The starting design is a 120-residue nanobody directed at a YugN family protein from Paenibacillus. In the model, its CDR2 and nearby framework sit against a target strand and loop, CDR1 touches the same patch, and CDR3 reaches toward the end of the target chain. Every effect on binding described here, like every structure, comes from computation rather than experiment.

Target sequence: MIIENSGLNGLKSELGYLDEAAEKAGFFRGQWEYTRATYDLKIEDSQSEDVYYLRVNTRAIEGKLENPHAVLIIEDVYIGLSTFPHGLDYETPIPKHVMDVANKGIQALYSALS

Starting nanobody: QVQLQESGGGLVQPGGSLRLSCAASGSISNIHAMGWYRQTPGNQRELVATIFRNGYIDYADSLKGRFTISRENAENTVYLQMNSLKPEDTAIYYCKYIILTSRAGLEDYWGQGTQVTVSS

Numbering is sequential along each chain, not by an antibody scheme. Target Glu62 takes hydrogen bonds from binder Tyr37 and Thr50 and a salt bridge from binder Lys96. Target His69 is surrounded by binder His32, Phe52, Arg53 and Asn54, while binder Ala104 and Leu106 rest against target Leu113 and Val71, respectively.

## Trial 1: R53Y and D58Y

Together, R53Y and D58Y in CDR2 are predicted to destabilize the complex. Arg53 forms a salt bridge with target Glu14 and lies against His69, while Asp58 touches target Gly63 and pairs with Lys64. Tyrosines remove both charges, but the variant cannot be placed reliably, so their contacts and separate effects are unknown. The starting sequence remains the working design, the best so far.

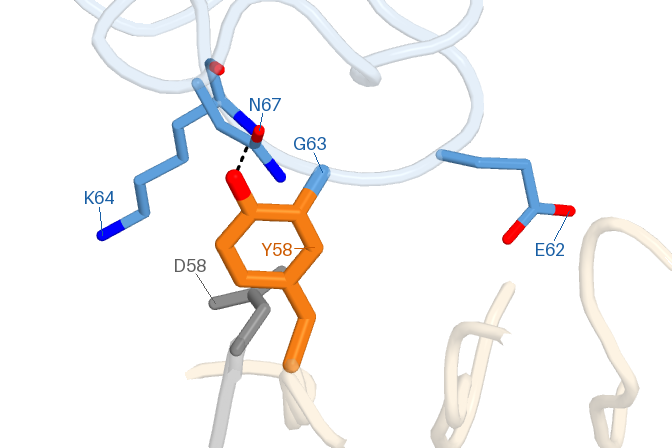
D58Y near target Glu62, Gly63, Lys64 and Asn67, with the old side chain gray, the new one orange and target residues blue. Each close-up shows one of several predicted models, with close polar atoms joined by dashes; only those that persist from model to model count as bonds in the text.

## Trial 2: H32M

H32M in CDR1 is expected to reduce affinity. His32 touches target Glu14 and His69 and hydrogen-bonds to the His69 backbone. A methionine side chain cannot donate that bond, which may explain the loss, although the variant's position on the target is uncertain. The working design keeps histidine.

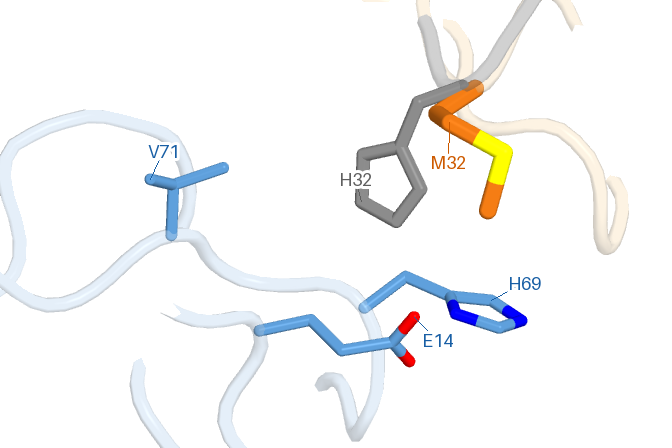
H32M laid onto the earlier design's pose, beside target Glu14, His69 and Val71.

## Trial 3: R53S

With R53S, the nanobody is predicted to bind much more tightly. Ser53 gives up arginine's salt bridge to target Glu14 and hydrogen-bonds to His69 instead of just leaning on it. Binder Tyr56 also gains a hydrogen bond to the target Glu66 backbone. A short polar side chain seems to suit this spot better than a long charged one, perhaps because an exposed salt bridge is often worth little. R53S enters the working design.

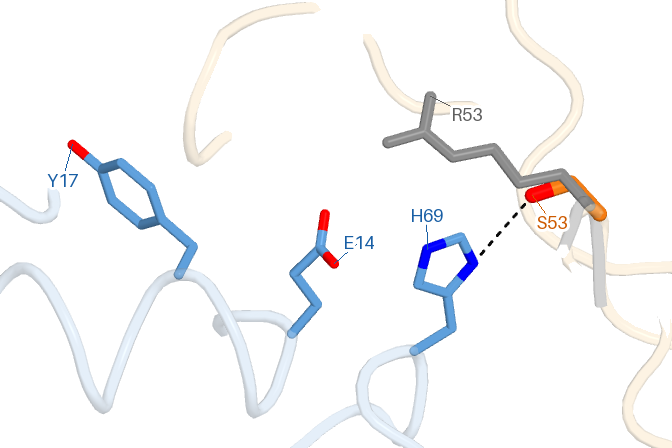
R53S with target Glu14, Tyr17 and His69.

## Trial 4: F52Q

F52Q in CDR2 is predicted to be severely damaging. The Phe52 ring covers target Glu62, Gly63 and His69, a broad surface that flexible, polar glutamine probably cannot match. No dependable placement emerges for the variant, and Phe52 stays.

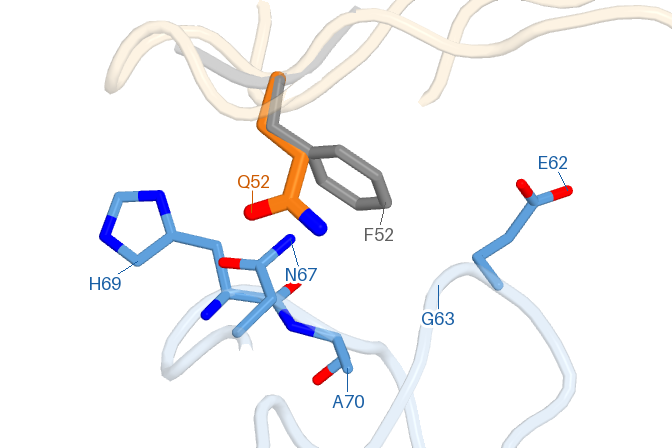
F52Q laid onto the earlier design's pose, near target Glu62, Gly63, Asn67, His69 and Ala70.

## Trial 5: H32N and G105L

Combining H32N in CDR1 with G105L in CDR3 is expected to enhance affinity. Asn32 preserves histidine's bond to the target His69 backbone and adds one to Glu14. Where Gly105 has no lasting contact, leucine nestles against target Leu11, Leu113 and Ser114 and makes a backbone-to-backbone hydrogen bond with Leu113.

Elsewhere, binder Ile98 and Leu100 reach target Val71 and Tyr17, respectively, while binder Tyr56 leaves target Glu66 and binder Asp58 loses its salt bridge. Both the added polar bond and the hydrophobic burial could help, and neither mutation can be credited alone. Both are carried forward.

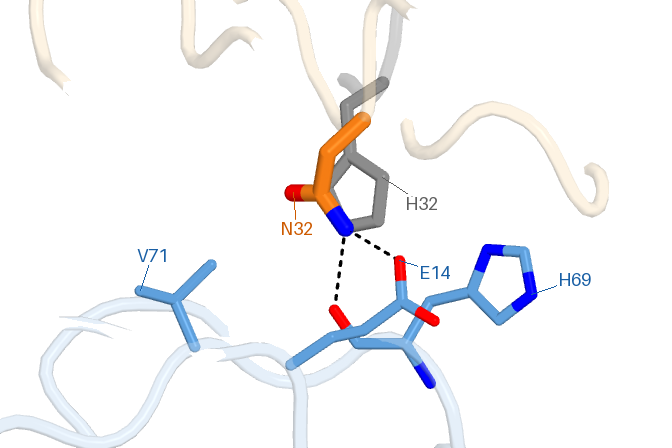
H32N with target Glu14, His69 and Val71.

## Trial 6: L105W

The L105W variant is expected to be a weaker binder. Tryptophan only grazes target Lys12, giving up leucine's hold on Leu11, Leu113 and Ser114. Binder Ser102 also loses its contacts with target Leu113 and Ser114, though the Tyr56 and Asp58 contacts lost in trial 5 return. The indole appears too bulky for the patch, and Leu105 is retained.

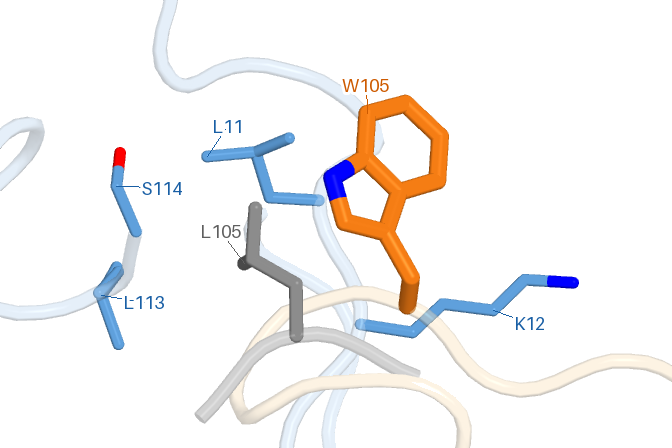
L105W with target Leu11, Lys12, Leu113 and Ser114.

## Trial 7: S53Y

S53Y is predicted to destabilize the complex greatly. Serine's hydrogen bond to target His69 disappears, and tyrosine finds no persistent partner. Contacts also change farther away, with binder Ile98 leaving target Val71. As with arginine, a large side chain seems poorly suited here, so the working design keeps serine.

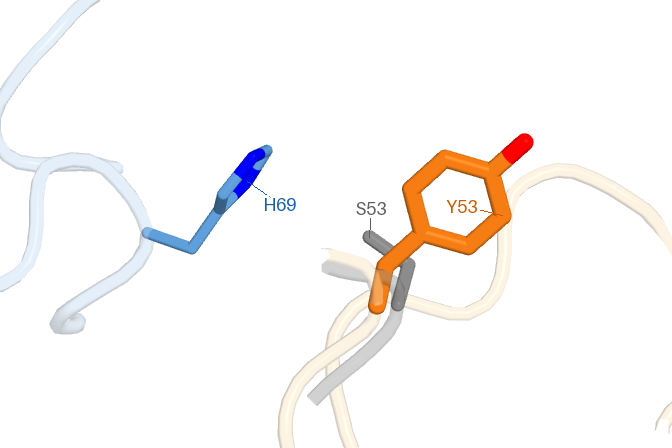
S53Y beside target His69.

## Trial 8: Y56L and D108Q

Y56L in CDR2 and D108Q in CDR3 are together expected to reduce affinity sharply. Tyr56 lies against target Asn67 and Pro68, and Asp108 forms a salt bridge with target Lys12. Neither replacement keeps a steady contact. The nanobody shifts, and its Asn32 and Ser53 lose their bonds to target His69. The missing ring, the missing charge or both could be responsible, and neither mutation is kept.

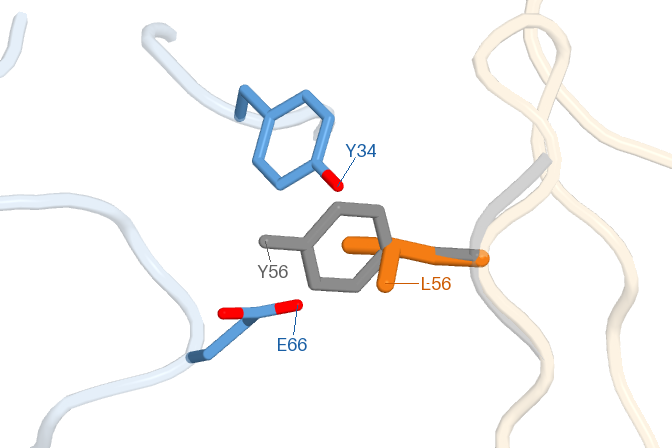
Y56L with the old binder laid onto the new pose, near target Tyr34 and Glu66.

## Trial 9: L100F

In CDR3, L100F is predicted to stabilize the complex. Leucine touches only target Tyr17, whereas phenylalanine spans Tyr17 and Glu14. Binder Thr50 gains contact with target Glu62, while binder Arg103 loses a bond to the target Ser111 backbone. The wider aromatic face plausibly covers this surface more fully. L100F joins the working design.

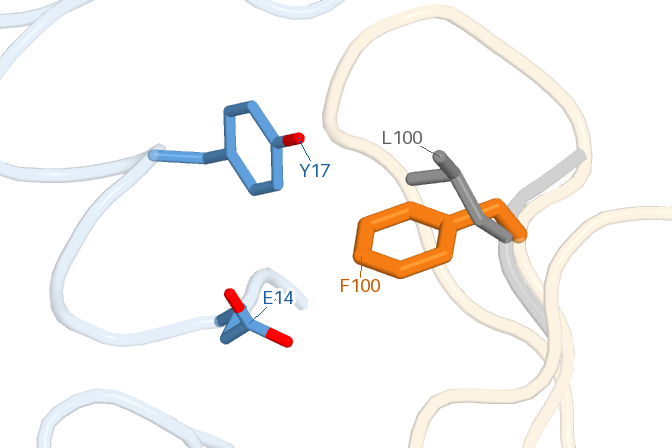
L100F with target Glu14 and Tyr17.

## Trial 10: I98M and A104L

With I98M and A104L, both in CDR3, the nanobody is predicted to bind far more weakly. Met98 keeps isoleucine's contact with target Glu62 but misses Val71. Ala104 hydrogen-bonds through its backbone to target Ser13 and Leu113 and touches Tyr17 and Leu113; leucine makes neither bond and only rests on Leu113 and Ser114. Binder Arg103 moves onto target Tyr17 as Phe100 leaves it. Extra bulk at 104 may displace the loop, but the two effects cannot be separated. Both mutations are dropped.

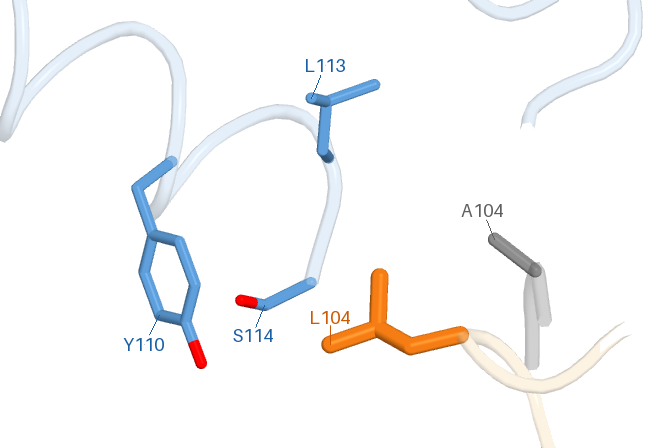
A104L with the old binder laid onto the new pose, beside target Tyr110, Leu113 and Ser114.

## Trial 11: T50Y

T50Y in CDR2 is predicted to be highly damaging. Threonine both touches and hydrogen-bonds to target Glu62, while tyrosine keeps only the touch. Its hydroxyl probably extends too far to meet the carboxylate. Thr50 remains.

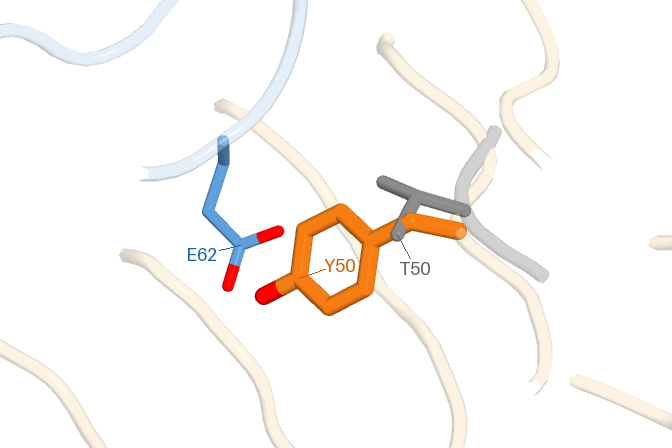
T50Y beside target Glu62.

## Trial 12: S102T

S102T in CDR3 is predicted to be tolerated, with essentially no change. Threonine also carries a hydroxyl, and like serine it bonds to the target Leu113 backbone and touches Ser114. Binder Ala104 loses its backbone bond to Leu113 at no evident net cost. The working design keeps serine.

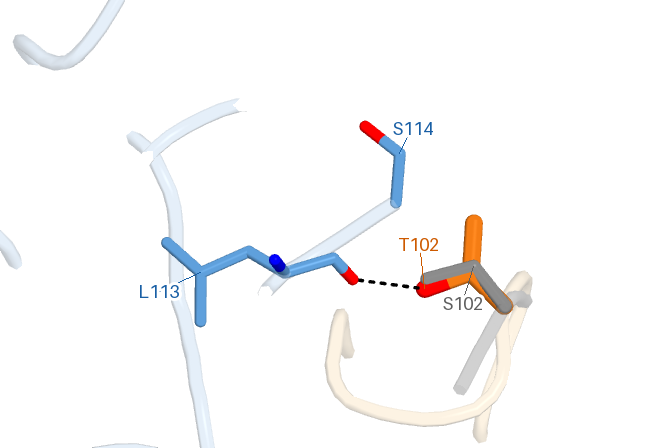
S102T with target Leu113 and Ser114.

## Trial 13: T101V

T101V in CDR3 is expected to leave affinity about the same. Neither residue stays in contact with the target, which likely explains why trading a hydroxyl for a methyl matters little. The mutation is not carried forward.

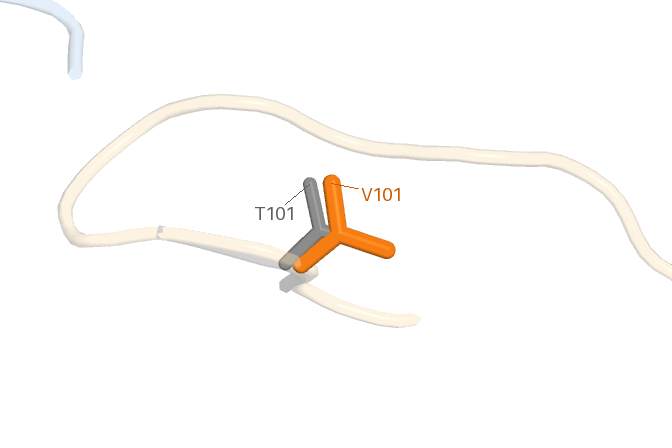
T101V, with no target residue close enough to be drawn.

## Trial 14: F52I

F52I is expected to make a much weaker binder. Isoleucine touches target Glu62 but does not reach Gly63 or His69 as the ring does, and binder Thr50 loses its close fit against Glu62. Hydrophobicity alone appears insufficient, so Phe52 is retained.

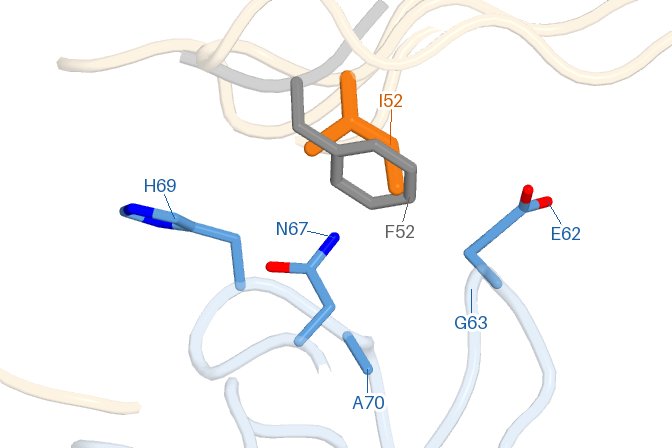
F52I near target Glu62, Gly63, Asn67, His69 and Ala70.

## Trial 15: K96R and S102R

The CDR3 pair K96R and S102R is predicted to destabilize the complex severely. Arg96 preserves lysine's salt bridge with target Glu62. Arg102 loses serine's bond to the target Leu113 backbone and merely brushes Tyr110, Leu113 and Ser114. That makes position 102 the likelier cause, though neither mutation is tested alone. Neither is adopted.

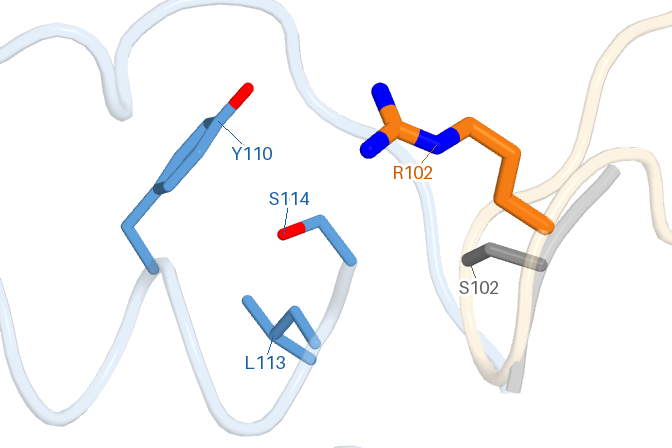
S102R with target Tyr110, Leu113 and Ser114.

## Trial 16: F52V

F52V is expected to reduce affinity greatly. Of the surface phenylalanine covers, valine only skims target His69. Binder Asn54 gains a hydrogen bond to His69, but Asn32 loses its bond to that residue's backbone and Thr50 lets go of target Glu62. With the glutamine and isoleucine results, this suggests that the broad ring fills the site and supports the polar contacts around it. Phe52 stays.

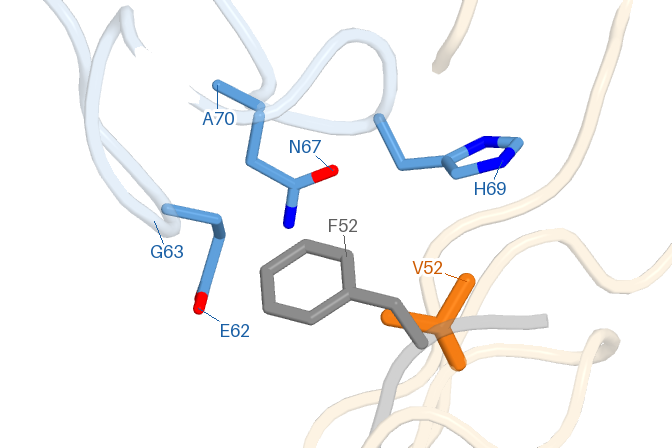
F52V near target Glu62, Gly63, Asn67, His69 and Ala70.

## The final design and the target's preferences

The best design overall carries H32N, R53S, L100F and G105L. It is predicted to bind far more tightly than the start, with a confidently modelled interface.

Final nanobody: QVQLQESGGGLVQPGGSLRLSCAASGSISNINAMGWYRQTPGNQRELVATIFSNGYIDYADSLKGRFTISRENAENTVYLQMNSLKPEDTAIYYCKYIIFTSRALLEDYWGQGTQVTVSS

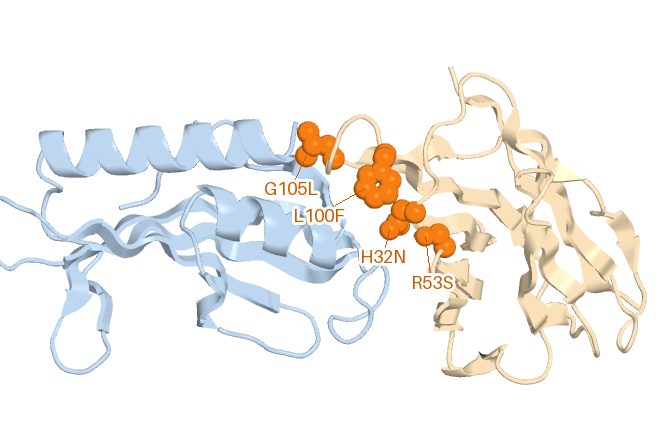
The whole final complex, target pale blue and binder pale orange, with side chains that differ from the start as orange spheres.

Around target Glu62 and His69, the predictions favor phenylalanine at binder position 52, bordered by compact hydrogen-bonding residues: Thr50, Ser53 and probably Asn32. Binder Tyr37 and Lys96 supply further partners for Glu62.

In CDR3, they favor phenylalanine at 100 over target Glu14 and Tyr17, a small hydroxyl side chain at 102 for the target Leu113 backbone, and leucine at 105 against target Leu11 and Leu113. Position 101 accepts threonine or valine. Binder Tyr56, Ile98, Ala104 and Asp108 look worth keeping, though each is changed only as part of a pair.

The predictions argue against losing the ring at 52, placing methionine at 32, or putting large side chains at 50, 53 and probably 102 and 104. Tryptophan at 105 is likewise disfavored. Added bulk appears useful only where it covers more of the target while sparing most of the surrounding hydrogen bonds.